The binder covers a patch of strands, flanking helices and loops on a bacterial Roadblock/LAMTOR2 domain-containing protein, where charged side chains lie beside hydrophobic ones. Every structure and effect described here is predicted, and none comes from a binding measurement.

Target sequence: MDSFSSGLSLLFEKMEMISQLFAEMSKNYNSIMIALFDAKGITIGEYYRPHLHLLEKMRIYQKYIDAQKKIIAENRTLLEFSDKFENGERYSGLVEVLKFGNLDFYLLFIIEEDEQNLGKTVEVLNKIESAKPQMENIILQLIQ

Starting nanobody: EVQLVESGGGLVQAGGSLRLSCVASGIDISDDSMAWYRQPPGNERDWVATINEDWPRYADSVKGRFTVSRDNAKNTLYLQMNSLEPEDTATYYCWDLNYRIWGQGTLVTVSS

In silico complex, binder last:
């Protein structure tokens, strides 16, 4: 296998490992989406709940872009937003800056917002914190 | 030093009102997601209210009785509590989601 094919195979393997981690993290929450992006907006790993519609994904992505710009402009490490899909379903989004090596990554965590389940943000932040060593191990293998 | 300091707690009769304040220093809480939590004696900390931008949300147990708001000029979050019930007895905490910090809490005791 040439070095170009080997590099692509490693990238896909590590992206799959990150995506599997997010699928596991989603089991304990009403998670709609979990995604990790690099600073240029390239998706490193992702999880979506079953049947998440394309227009819903695009709406979340636009909210993420706006959040990332605000994080950078205001030198934040964390930002929450909330929104509502056209069907009336509410959600909260959390964007956290993660540093692995000398590089910034952006973790997006979207949870279904239910009046009876509001207040789960502290639990989500704790789950992210406990998952950081595993994410870091995988990511450092990509960026050396 | 970065901190959130709650005040305005105390002893109040059932049916009464209190206004809690949470003053932030060392950070600017404008446009932050801010929340009130409460911890009844001997129990876990429960969510009470959140304000994200100008969009307030409330736990069912306090909806219609409590109002969360903020004054960006004073860097202060408020919780107006009306029609208080003994079940509202708890230590009330302010939380800034964006900076992941808690206040030290203010005790509210509602007597029957």
């Amino acid at each position: 296998m040439d070095s170009f094919s080997s590099g692509l195979s490693l990238l896909f393997e590590k992206m799959e490992m990150i995506s599997q981690l997010f699928a596991e993290m989603s089991k304990n929450y009403n998670s709609i989406m979990i995604a990790l992006f690099d600073a240029k907006g390239i998706t490193i790993g992702e999880y979506y709940r079953p049947h998440l519609h394309l227009l819903e994904k695009m709406r979340i992505y636009q909210k993420y872009i706006d959040a990332q710009k605000k994080i950078i402009a205001e030198n934040r490490t964390l930002l929450e937003f909330s929104d509502k899909f056209e069907n009336g379903e509410r959600y909260s989004g959390l964007v956290e800056v993660l540093k692995f090596g000398n590089l910034d990554f952006y973790l997006l965590f979207i949870i279904e917002e239910d009046e009876q389940n509001l207040g789960k943000t502290v639990e989500v932040l704790n789950k992210i914190e406990s998952a950081k060593p595993q994410m870091e191990n995988i990511i450092l293998q990509l960026i050396q | 030093e970065v901190q959130l300091v709650e005040s305005g707690g105390g002893l109040v009769q059932a049916g009464g009102s209190l206004r809690l304040s949470c003053v932030a220093s060392g950070i600017d809480i404008s446009d932050d997601s801010m929340a009130w939590y409460r911890q009844p004696p001997g129990n876990e900390r429960d969510w009470v209210a959140t304000i994200n931008e100008d969009w307030p949300r409330y736990a069912d147990s306090v909806k219609g009785r409590f109002t969360v708001s903020r004054d960006n000029a004073k860097n202060t979050l408020y919780l107006q509590m009306n029609s208080l019930e003994p079940e509202d007895t708890a230590t009330y905490y302010c939380w800034d989601l964006n900076y992941r910090i808690w206040g030290q809490g203010t005790l509210v005791t509602v007597s029957s």

Numbering runs sequentially along each chain, not by an antibody scheme. All swaps are in the binder.

## N52F

Binder Asn52, in CDR2, hydrogen-bonds to Ser82 on a target strand. What does phenylalanine do here?

Predicted affinity is lower than for the starting design, which remains the running best. The mutant cannot be placed reliably on the target, perhaps because the ring is too bulky.

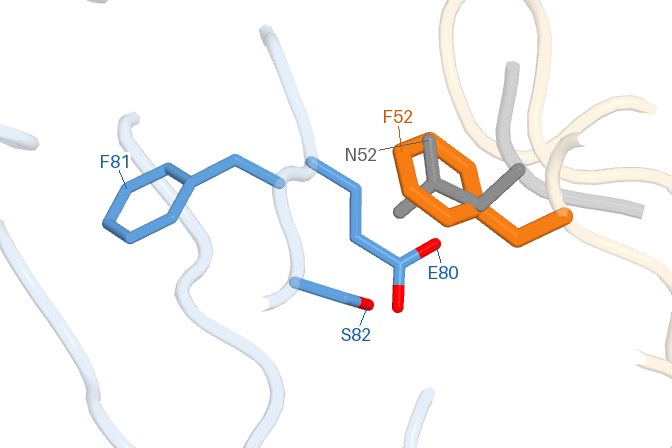
N52F near target Glu80, Phe81 and Ser82, with the old side chain gray, the new one orange and target residues blue. The close-ups each come from a single predicted structure, whose polar contacts are dashed; only those that persist from model to model count as bonds in the text.

## N52I

What if isoleucine replaces Asn52 and its hydrogen bond to target Ser82?

The swap is computed to be highly favorable, giving a new running best. Ile52 lies against target Glu80, Phe81 and Ser82. This nonpolar packing apparently outweighs the lost hydrogen bonds, including those from binder Tyr37 and Asn98 to the target backbone.

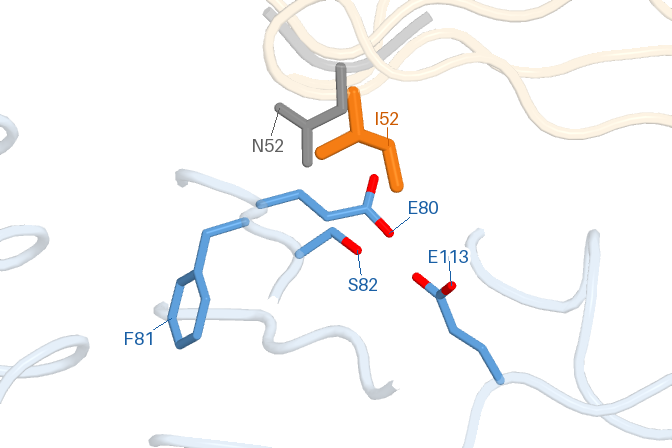
N52I near target Glu80, Phe81 and Ser82.

## I52V

Ile52 rests on target Glu80, Phe81 and Ser82. How does valine, one carbon smaller, compare?

It lowers predicted affinity, so isoleucine stays. Valine reaches the same residues but probably fills the space less completely.

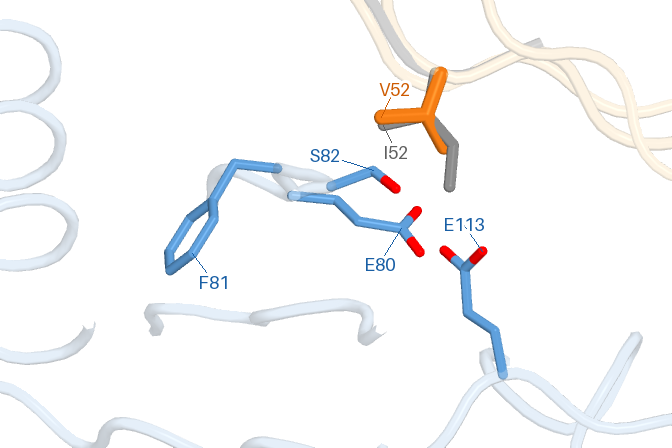
I52V beside target Glu80, Phe81 and Ser82.

## Y58L

Binder Tyr58, in CDR2, has no consistent contact with the target. Does leucine make a difference?

Predicted affinity is essentially unchanged, and the swap is not kept. Leucine also stays clear of the target, which likely explains the indifference.

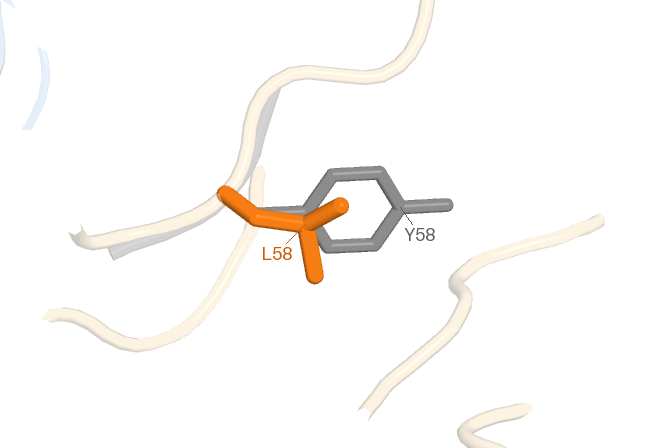
Y58L, with no target residue near enough to draw.

## R57V

In CDR2, Arg57 forms a salt bridge with target Glu113, hydrogen-bonds to Ser82 and touches Leu118, while lying near positively charged Arg90. What follows from valine?

Predicted affinity is higher, and this mutant becomes the running best. Val57 keeps only the Leu118 contact, while binder Tyr37 gains hydrogen bonds to target Val122 and Glu123. These bonds and relief of charge repulsion may repay the lost salt bridge.

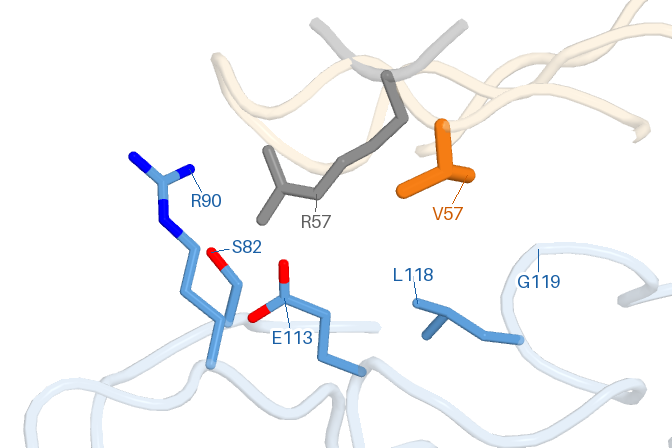
R57V among target Ser82, Arg90, Glu113 and Leu118.

## S33D

Ser33, in CDR1, sits against target Glu80 and hydrogen-bonds to it. How does aspartate fare?

It is computed to be strongly unfavorable and is dropped. No dependable binding arrangement emerges, plausibly because a hydrogen-bond donor has become a negative charge facing another.

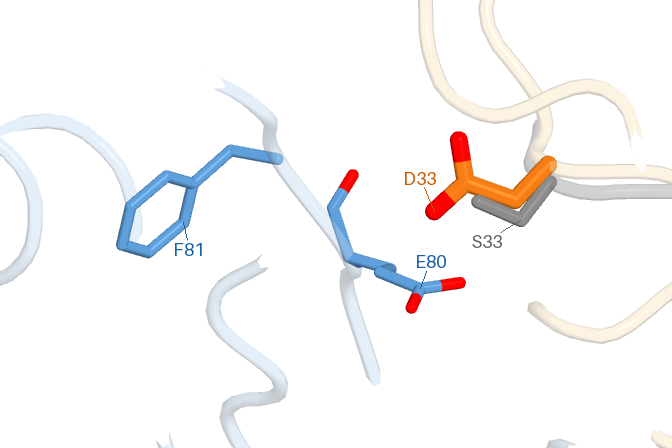
S33D, laid onto the earlier design's pose, near target Glu80 and Phe81.

## E53Q

CDR2's Glu53 touches target Phe81 and hydrogen-bonds to the backbone and side chain of Ser82. What happens with its neutral counterpart, glutamine?

Predicted affinity is far lower, so Glu53 stays. The complex becomes uncertain. A carboxylate accepts hydrogen bonds at both oxygens, a pattern the amide may fail to reproduce.

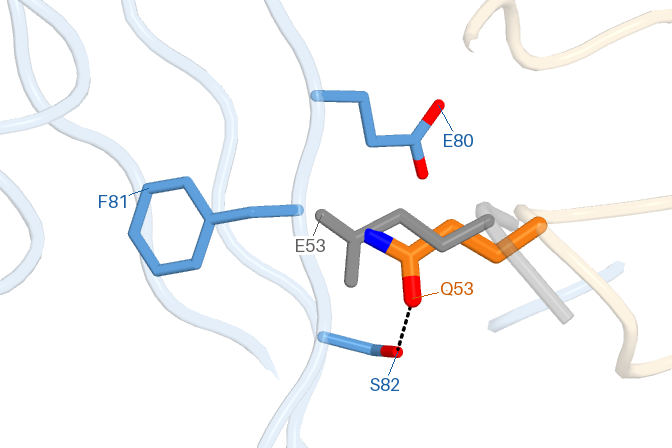
E53Q beside target Glu80, Phe81 and Ser82.

## L97S

Leu97, in CDR3, contacts target Leu78, Glu80, Leu94, Thr121 and Leu125. What does a small, polar serine do?

The swap is computed to be favorable and joins the running best. Ser97 only grazes target Thr77, Leu78 and Glu80, but binder Trp95 now meets target Thr121 and Leu125, and binder Trp55 reaches target Ser92. Serine's own contacts do not explain the gain; removing bulk may let the tryptophans settle closer.

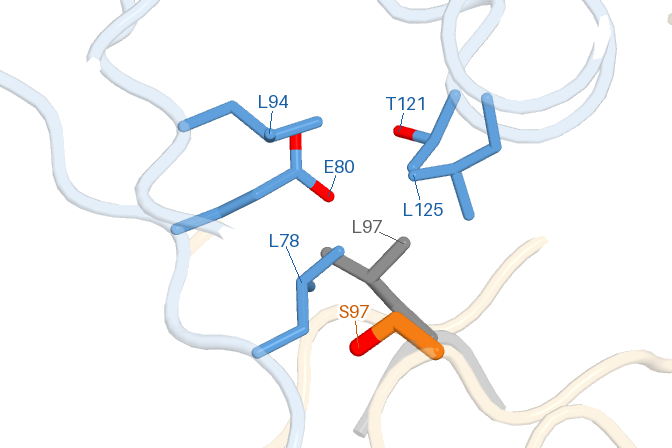
L97S among target Leu78, Glu80, Leu94, Thr121 and Leu125.

## V57W

Binder Val57 leans on target Leu118. What comes of the much larger tryptophan?

Predicted affinity is much lower, and valine is retained. Trp57 spans target Ser82, Arg90, Glu113 and Leu118, but binder Glu53 loses a hydrogen bond to Ser82, and binder Trp55 leaves target Tyr91 and Ser92. The ring seems to displace its neighbors.

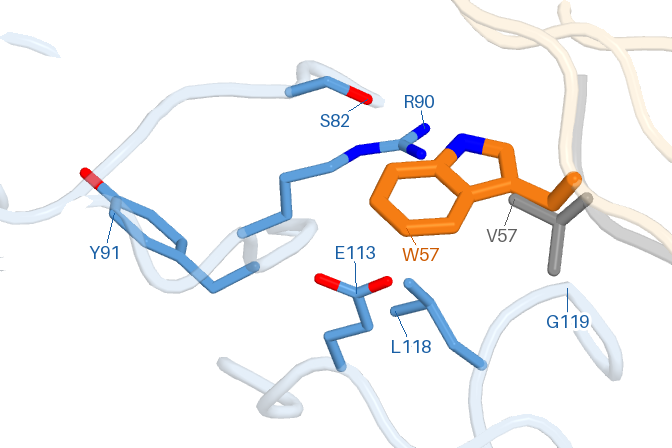
V57W among target Ser82, Arg90, Glu113 and Leu118.

## D32N

Asp32, in CDR1, forms a salt bridge with target Arg76. How does the similarly shaped asparagine compare?

This mutant is computed to be unfavorable and is set aside. Asn32 merely brushes Arg76, and binder Asn98 loses its hydrogen bonds to target Thr77. The charge pair probably steadies the binder against this loop.

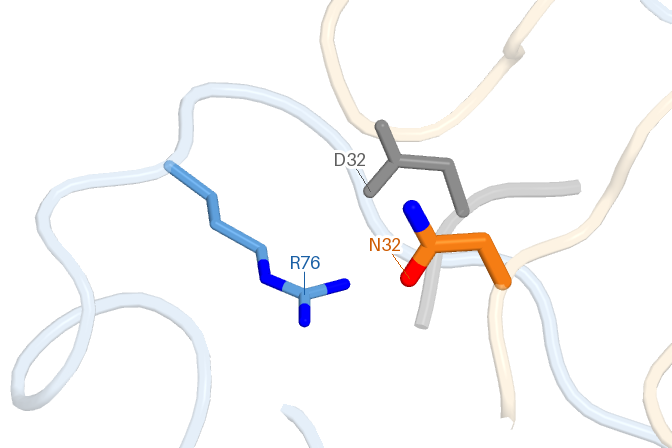
D32N beside target Arg76.

## S33V

Ser33 still hydrogen-bonds to target Glu80. What if it becomes nonpolar valine?

Predicted affinity is far lower, leaving serine in place. The mutant finds no convincing position on the target. Together with the aspartate result, this suggests a need for a small hydrogen-bond donor.

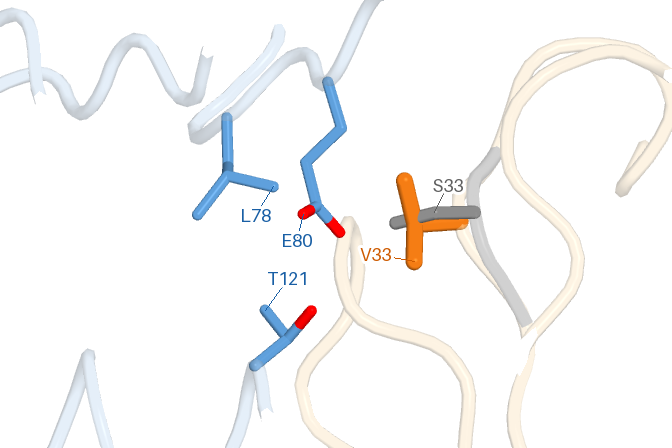
S33V, laid onto the earlier design's pose, near target Leu78, Glu80 and Thr121.

## D32Y

What happens when Asp32, the partner of target Arg76, becomes aromatic tyrosine?

The swap is computed to be very unfavorable and is discarded. There is no trustworthy complex to inspect. Tyrosine removes the charge, as asparagine does, and its bulk may add a further cost.

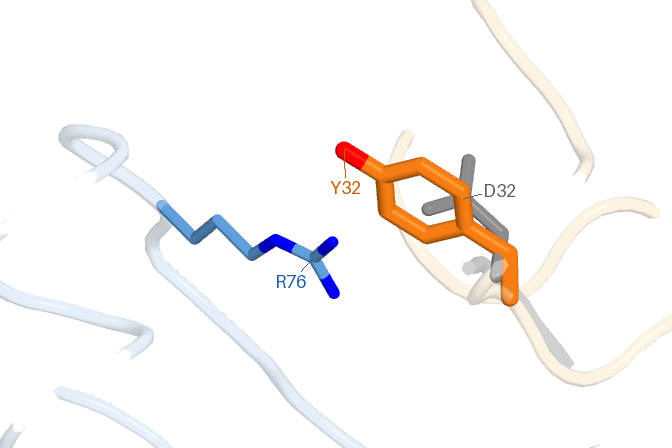
D32Y beside target Arg76.

## V57I

Val57 touches target Leu118. Does isoleucine's extra carbon matter?

Predicted affinity holds about level, and the running best keeps valine. Ile57 contacts target Gly119 as well as Leu118, so a little extra volume appears tolerated without being rewarded.

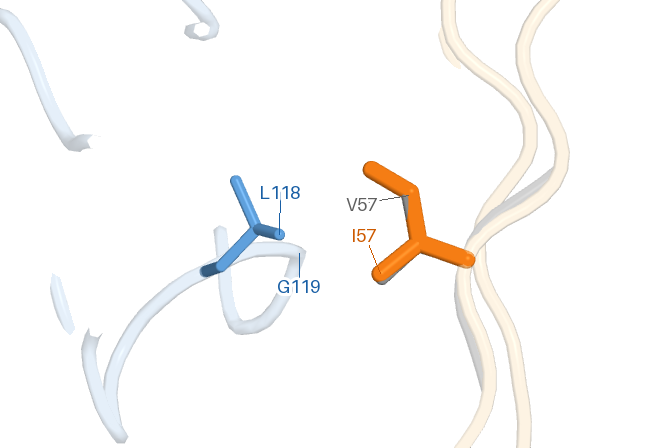
V57I near target Leu118 and Gly119.

## E53P

Glu53 lies against target Phe81 and hydrogen-bonds to Ser82. What does rigid proline do here?

It gives lower predicted affinity and is not adopted. Pro53 only skims target Glu80 and Phe81. Binder Ile52 gains a backbone hydrogen bond to target Ser82, which may partly offset the loss of glutamate's bonds.

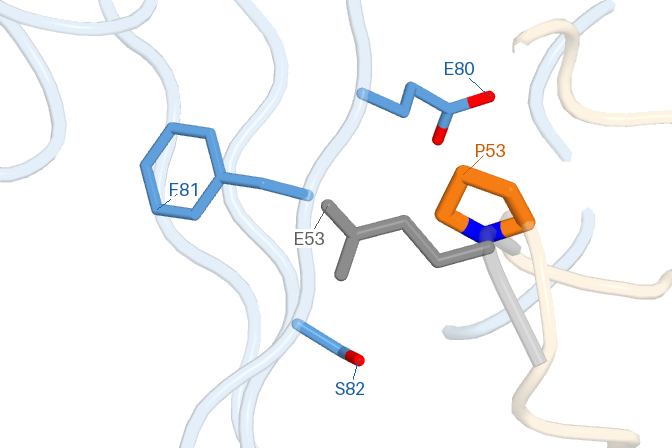
E53P beside target Glu80, Phe81 and Ser82.

## W55S

Trp55, in CDR2, contacts target Ser82, Arg90, Tyr91, Ser92, Glu113 and Leu118. How does serine fare in this position?

Predicted affinity is much lower, so tryptophan remains. Ser55 scarcely reaches Arg90, and binder Glu53 loses a hydrogen bond to target Ser82. The broad ring likely both covers this surface and supports neighboring contacts.

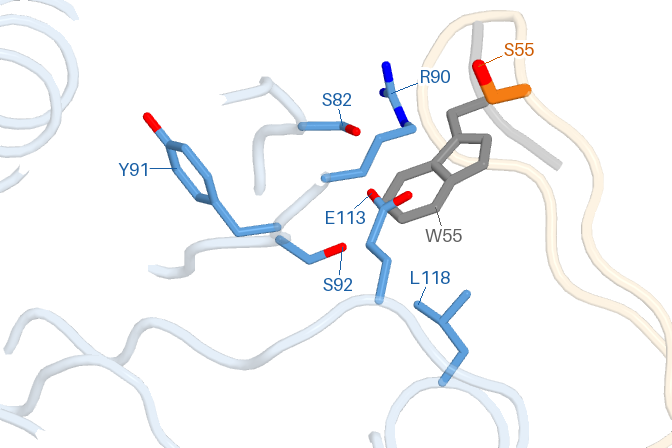
W55S among target Ser82, Arg90, Tyr91, Ser92, Glu113 and Leu118.

## What the target wants

The best design carries N52I, R57V and L97S, with far higher predicted affinity than the start and a confidently modelled interface.

Final sequence: EVQLVESGGGLVQAGGSLRLSCVASGIDISDDSMAWYRQPPGNERDWVATIIEDWPVYADSVKGRFTVSRDNAKNTLYLQMNSLEPEDTATYYCWDSNYRIWGQGTLVTVSS

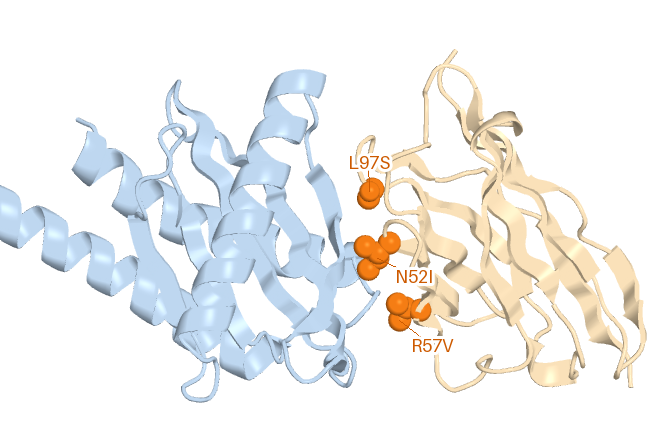
The final complex, with the target pale blue, the binder pale orange and the side chains changed by N52I, R57V and L97S as orange spheres.

In CDR2, the predictions favor isoleucine at 52 against target Glu80 and Phe81, glutamate at 53 for target Ser82, tryptophan at 55 across the strands, and a compact hydrophobic residue at 57 beside target Leu118. In CDR1, they favor aspartate at 32 for target Arg76 and serine at 33 for target Glu80.

In CDR3, small serine is preferred to leucine at 97, with binder Trp95 lying on the target helix. Binder Tyr37, Trp47, Asn98 and Arg100 also contribute modelled contacts, though no swap tests them or Trp95.

The predictions argue against large rings at binder positions 32, 52 and 57, neutralizing 32 or 53, losing the hydroxyl at 33, and stripping the ring from 55.